Client: My target is a Tsukamurella protein with an Activator of Hsp90 ATPase homologue 1/2-like C-terminal domain. The site combines a helix with nearby strands and loops.

Target sequence: MTETAQTVTVFADVPPSVLFEALTRPAVHAAADGSGMLRGVSADSPETITGVGQTFGMEMTDEQGRPYSVDNHVVAFEPGARIAWLPAGRGKPPVGVEWSWEFIPEGDGTLVAVTCDWSRVTNEAYLARFTLPRVSADQVRATVDAVIATTRR

Starting minibinder, 65 residues: SEELRQRKLAYVRDRLPDEYANVRAYARRKGATQEEFLQMLLNMLSGFMDDEGMSEEELQRRMDQ

Structure prediction before any mutation:
Amino acid sequence: MTETAQTVTVFADVPPSVLFEALTRPAVHAAADGSGMLRGVSADSPETITGVGQTFGMEMTDEQGRPYSVDNHVVAFEPGARIAWLPAGRGKPPVGVEWSWEFIPEGDGTLVAVTCDWSRVTNEAYLARFTLPRVSADQVRATVDAVIATTRR
Amino acid sequence: SEELRQRKLAYVRDRLPDEYANVRAYARRKGATQEEFLQMLLNMLSGFMDDEGMSEEELQRRMDQ
């Protein structure tokens, strides 16, 4: 058994650019969280993500209700098409988990594909401590649905 | 010291049962020896302390409770 990534796909009746623009706002990430792990946007997060190399911070609650902070390092930024980042504990290098959101035109709407990829994680303490993925497919779908809902305002 | 090590291992078992169970399952999947498993617990505790911003002094206080 060698599964090292999980992709959830959802059709959305909004254009790709609208969904992409929503994902460039850290406040949308916090508002649309379906995992129960995001408490809010860190004070020093940018209001809008504008490119690769930026970091946006989230204040989190772990699976046991303990607070921690994450810096998300943007590694892909393709307007209207894709945004991806590597989460890292505040002050630490990323462990190798990658989140990727792709927005594929489908008719007048979008096929949204969200991938959590842990194939590059080599930190043994992390692999021992956590069962990957830390966010279930159902929680990802809930997040996607909530993001879509933010675009209907 | 060995005393501190044993106190840390007891802390993980008793106060971090979910993390303990995860490390045990991971160690079983890797075919780890008992010694390797115990070291994995200590390494996990260090990572947990880093994530929590917990110093050795704070850990000591928690172990004394």

How do they meet?

Consultant: All structures and binding effects discussed here are predictions, not measurements. On binder helix 2, Val23 rests against target Ala128 and Tyr26 against target Leu127. On helix 3, Phe48 lies against target Arg129, while Asp51 forms salt bridges with target Lys92 and Arg129. Each variant is compared with the incumbent, the best design so far.

Client: What does the binder edit M40V do?

Consultant: The modelled interface holds about level, so the start remains the incumbent. Met40, on helix 3, has no lasting target contact, whereas valine meets target Glu124. Binder Tyr26 also reaches Glu124, and binder Asp18 hydrogen-bonds to target Gln64, yet these additions bring no clear benefit.

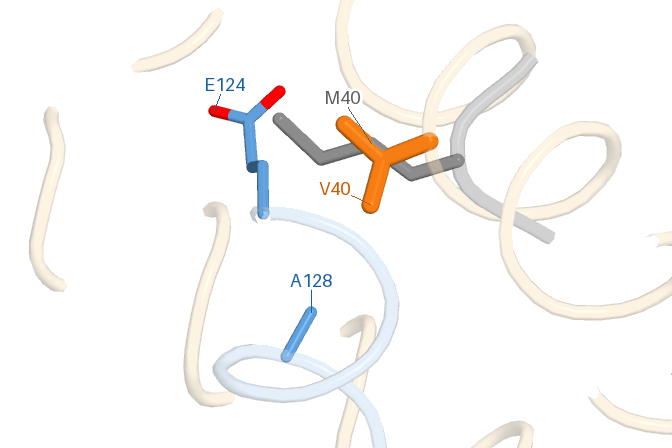
M40V beside target Glu124 and Ala128, with the old side chain gray, the new one orange and target residues blue. Here and below, any dashes link polar atoms that lie close in one sampled model; the discussion ignores those that don't recur across predictions.

Client: And A32M, in a binder loop?

Consultant: It is disfavored by the calculation. Ala32 makes no stable contact with the target, and the methionine variant cannot be placed reliably, so the contacts leave the loss unexplained.

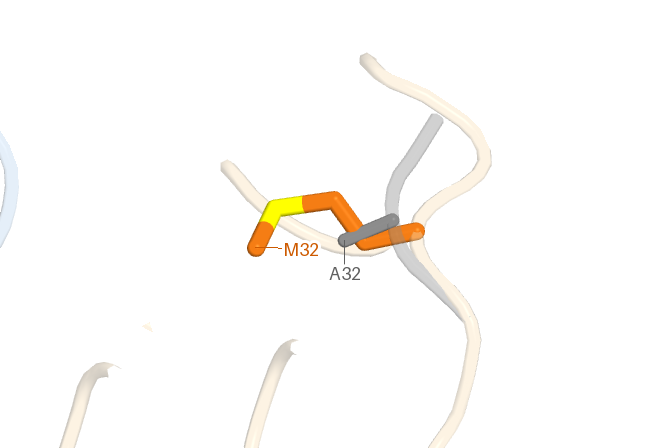
A32M overlaid on the incumbent's pose, with no target residue near enough to draw.

Client: How about F48I, on helix 3?

Consultant: Predicted binding is essentially unchanged, and Phe48 stays. Isoleucine keeps the contact with target Arg129 and adds Arg66. Binder Glu19 now touches target Gln64, and binder Glu52 pairs with Arg66. Another hydrophobic side chain can apparently stand in for the ring here.

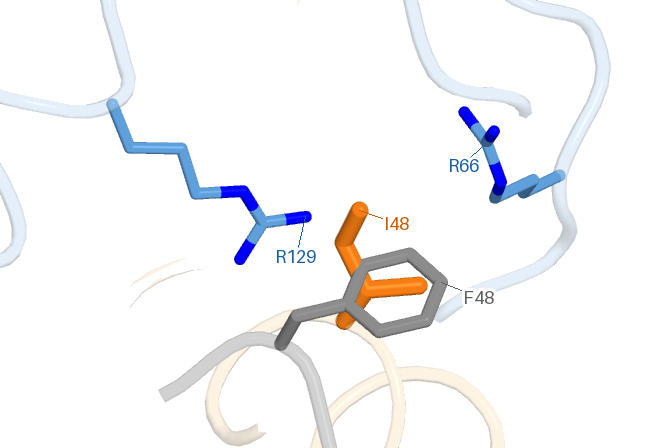
F48I with target Arg66 and Arg129.

Client: What happens with E52Q, on the same helix?

Consultant: The modelled interface improves greatly, and this variant becomes the incumbent. Glu52 only grazes target Arg66, while glutamine settles against it and hydrogen-bonds to the backbone of target Pro67. An amide can donate a hydrogen bond to a backbone carbonyl and a carboxylate cannot, which probably explains the gain.

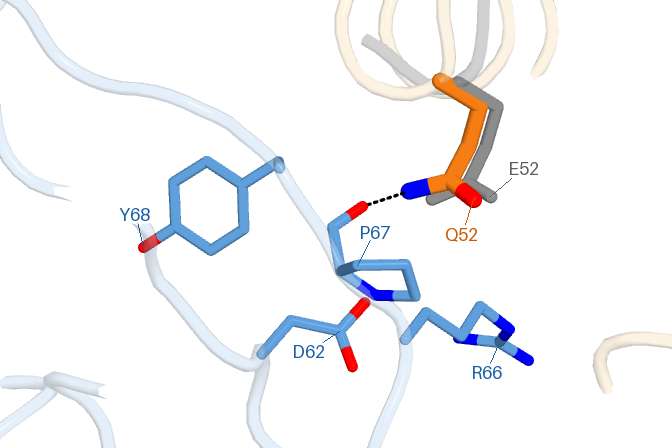
E52Q with target Asp62, Arg66, Pro67 and Tyr68.

Client: What about D18L, on helix 2?

Consultant: It is a far poorer predicted binder. In the incumbent, Asp18 sits against target Gln64, which leucine hardly reaches. The bulkier side chain may fit that spot badly.

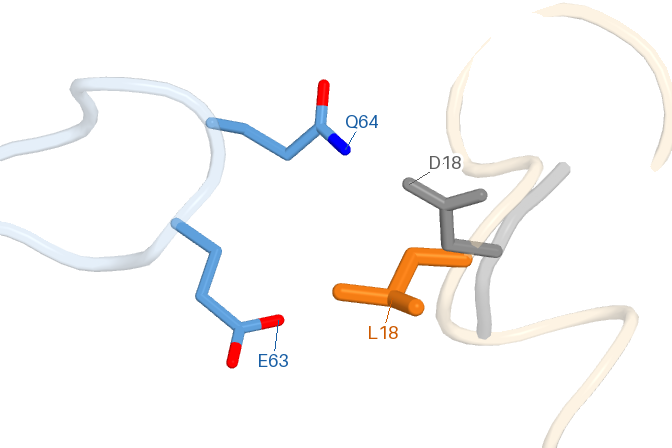
D18L near target Glu63 and Gln64.

Client: And its neighbor, E19R?

Consultant: The calculation strongly disfavors it. Glu19 lies near the like charge of target Asp62 but forms a salt bridge with target Arg66. The variant has no dependable placement, plausibly because arginine turns that attraction into repulsion.

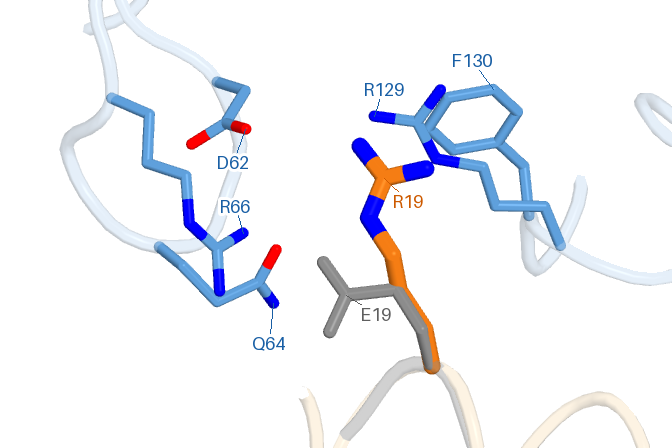
E19R overlaid on the incumbent's pose, with target Asp62, Gln64, Arg66, Arg129 and Phe130.

Client: How does D50R fare?

Consultant: The modelled interface deteriorates sharply. Asp50, on helix 3, lies against target Lys92, and with arginine the binder's position becomes uncertain. Putting a positive charge beside that lysine is a likely cause.

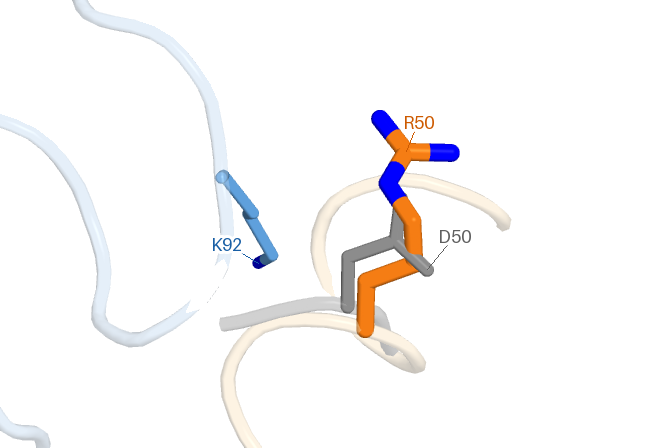
D50R with target Lys92.

Client: What does Q52A give?

Consultant: A much poorer predicted binder, with no trustworthy arrangement on the target. Alanine lacks glutamine's reach toward target Arg66 and the amide that bonds to the Pro67 backbone, which supports the idea that those contacts matter.

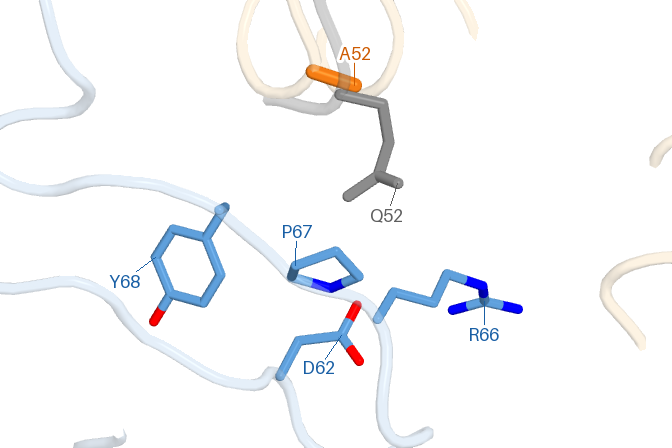
Q52A overlaid on the incumbent's pose, with target Asp62, Arg66, Pro67 and Tyr68.

Client: And F48D?

Consultant: It is heavily disfavored by the calculation. The incumbent's Phe48 lies against target Arg66 and Arg129, while the aspartate variant finds no reliable fit. Despite their charge, these arginines seem to need a broad nonpolar surface at this position.

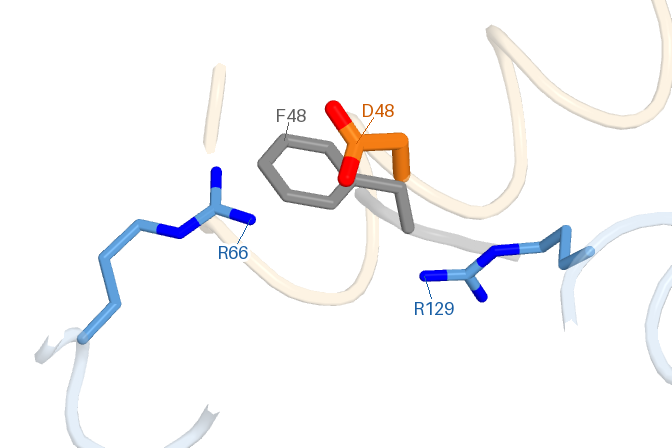
F48D with target Arg66 and Arg129.

Client: What is the effect of N22Q, on helix 2?

Consultant: The modelled interface deteriorates badly. Asn22 contacts target Arg129 and hydrogen-bonds to its backbone. Glutamine keeps the amide, but its extra methylene may push that group out of register, and the resulting complex is uncertain.

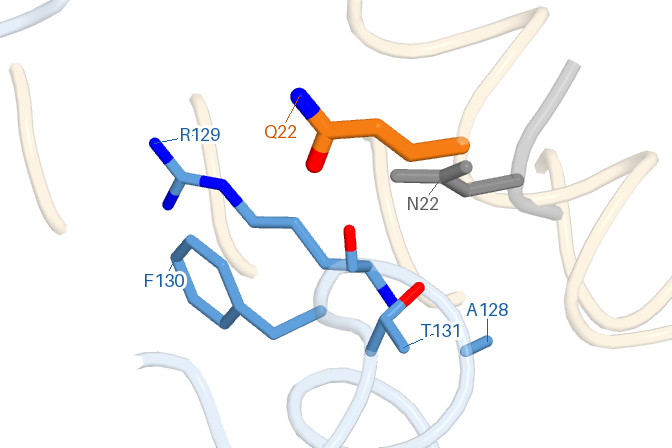
N22Q with target Ala128, Arg129, Phe130 and Thr131.

Client: How does D18E compare?

Consultant: It is a far poorer predicted binder. Asp18's contact with target Gln64 gives way to a poorly defined complex. The charge is the same, so added length is the likelier problem.

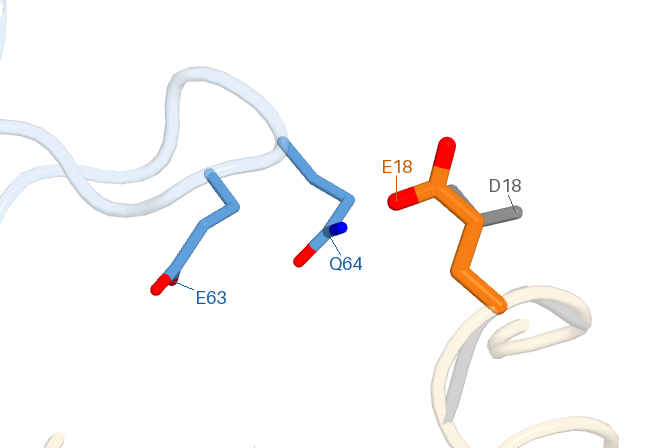
D18E overlaid on the incumbent's pose, near target Glu63 and Gln64.

Client: And D18V?

Consultant: The calculation favors it, making D18V/E52Q the incumbent. Valine rests against target Gln64 just as aspartate does, so the contacts alone do not explain the gain. Set beside leucine and glutamate, it suggests that this spot suits a short side chain and needs no charge.

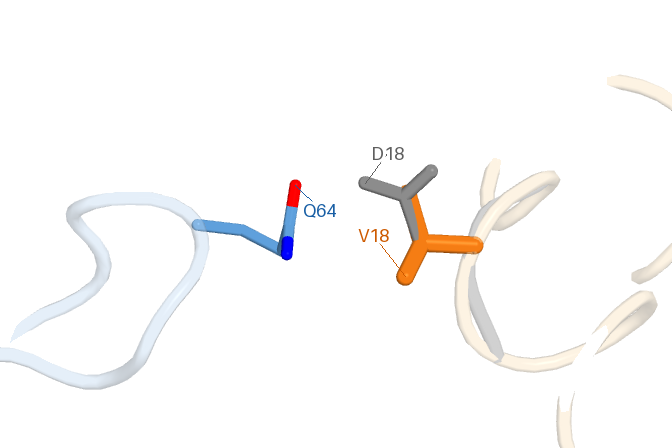
D18V with target Gln64.

Client: What about N43Y, on helix 3?

Consultant: The modelled interface deteriorates greatly. Asparagine and tyrosine both merely brush target Ala125. The large ring may be hard to accommodate, but the contacts show no clear cause.

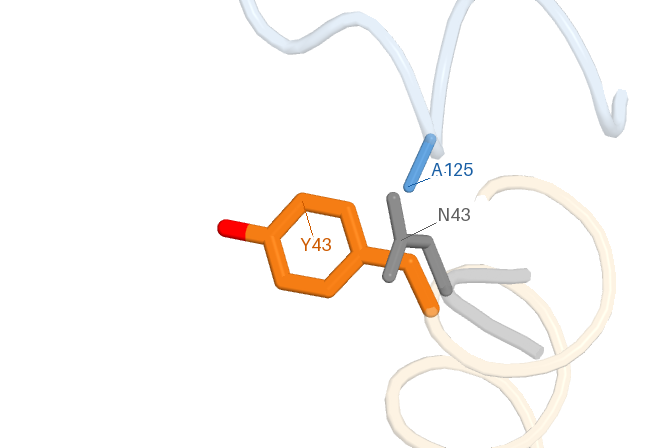
N43Y with target Ala125.

Client: How does F48Y do?

Consultant: It is strongly disfavored by the calculation. Tyrosine meets target Arg66 and Arg129 as phenylalanine does. Its hydroxyl may be costly to bury, an inference consistent with isoleucine being tolerated and aspartate not.

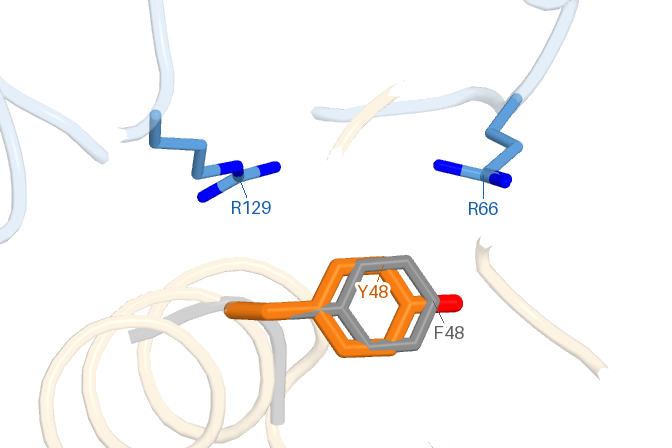
F48Y with target Arg66 and Arg129.

Client: What comes of V18K?

Consultant: Predicted binding is much poorer. Val18 fits against target Gln64, whereas the lysine variant has no well-defined position. A long, flexible side chain again seems unsuitable, and the positive charge may add to the cost.

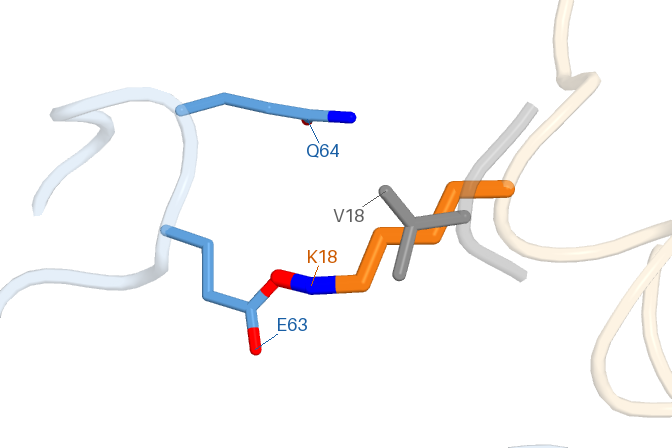
V18K near target Glu63 and Gln64.

Client: What does M40V do in the current incumbent?

Consultant: It gives a better predicted binder, so D18V/M40V/E52Q takes over. Valine again contacts target Glu124 where methionine has no steady partner, and binder Asp50 gains a salt bridge with target Lys92. The same edit is neutral in the starting design, so its value appears to depend on D18V, E52Q or both.

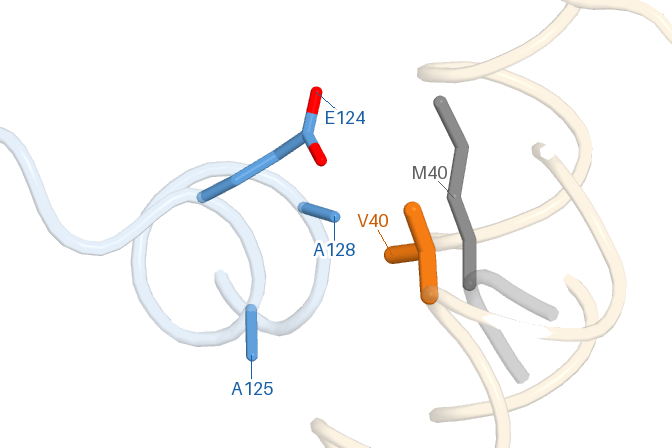
M40V with target Glu124, Ala125 and Ala128.

Client: And V18F?

Consultant: The modelled interface deteriorates steeply. Phenylalanine touches target Gln64 as valine does, so keeping that contact is not enough. Excess size would fit the results for leucine, glutamate and lysine too.

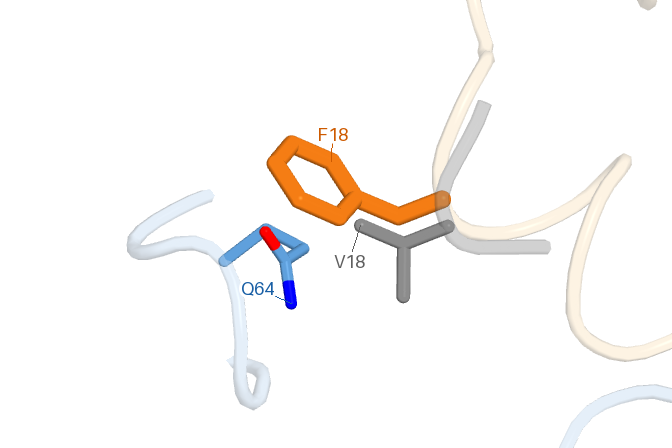
V18F with target Gln64.

Client: What about V23L, on helix 2?

Consultant: The calculation disfavors it by a wide margin. Val23 nestles against target Ala128, and their backbones share a hydrogen bond. The leucine variant cannot be positioned with confidence, perhaps because the longer side chain holds the backbones apart.

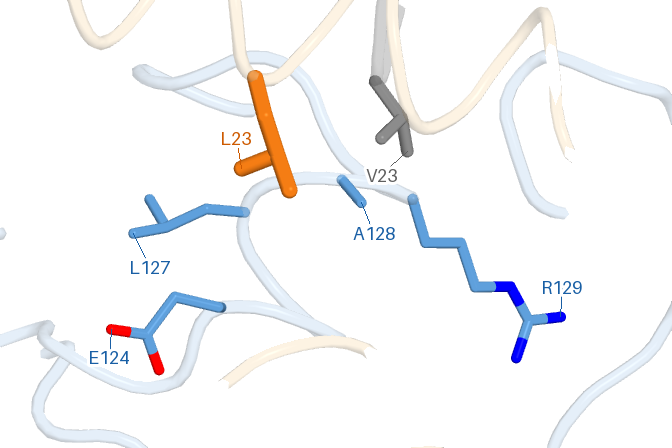
V23L with target Glu124, Leu127, Ala128 and Arg129.

Client: Which design comes out best overall?

Consultant: D18V/M40V/E52Q, a far better predicted binder than the start, with a confidently modelled interface.

Its sequence: SEELRQRKLAYVRDRLPVEYANVRAYARRKGATQEEFLQVLLNMLSGFMDDQGMSEEELQRRMDQ

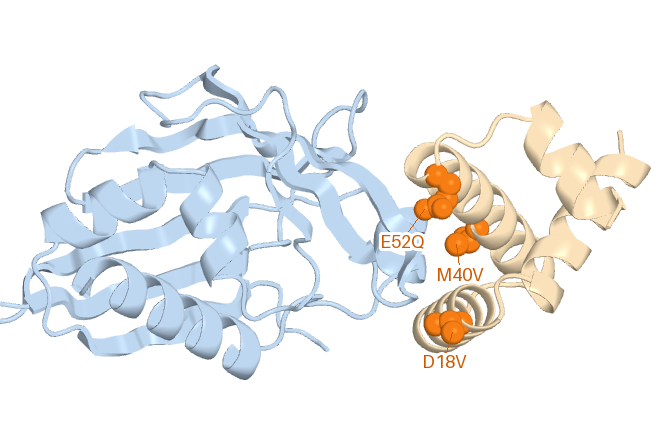
The whole final complex, target pale blue and binder pale orange, with the side chains of D18V/M40V/E52Q as orange spheres.

Client: So what does this target want from a binder?

Consultant: On binder helix 2, the predictions favor closely sized side chains: a compact valine at 18 against target Gln64, glutamate at 19 pairing with target Arg66, asparagine at 22 bonding to the backbone of target Arg129, and valine at 23 against target Ala128. Binder Tyr26 covers target Glu124, Leu127 and Ala128 and hydrogen-bonds to Glu124, though no variant tests it.

On helix 3, they favor glutamine at 52 for the backbone of target Pro67, a nonpolar residue such as phenylalanine at 48 against target Arg66 and Arg129, and aspartate at 50 for target Lys92. Valine at 40, against target Glu124, helps once Val18 and Gln52 are present. Binder Met44 rests on target Arg129 and binder Asp51 forms a salt bridge with it, both untested by edits.

The predictions argue against longer or bulkier side chains at binder positions 18, 22, 23, 32 and 43, positive charge at 19 or 50, polar groups at 48, and removing the amide at 52. Even one extra methylene can carry a large predicted cost at this site.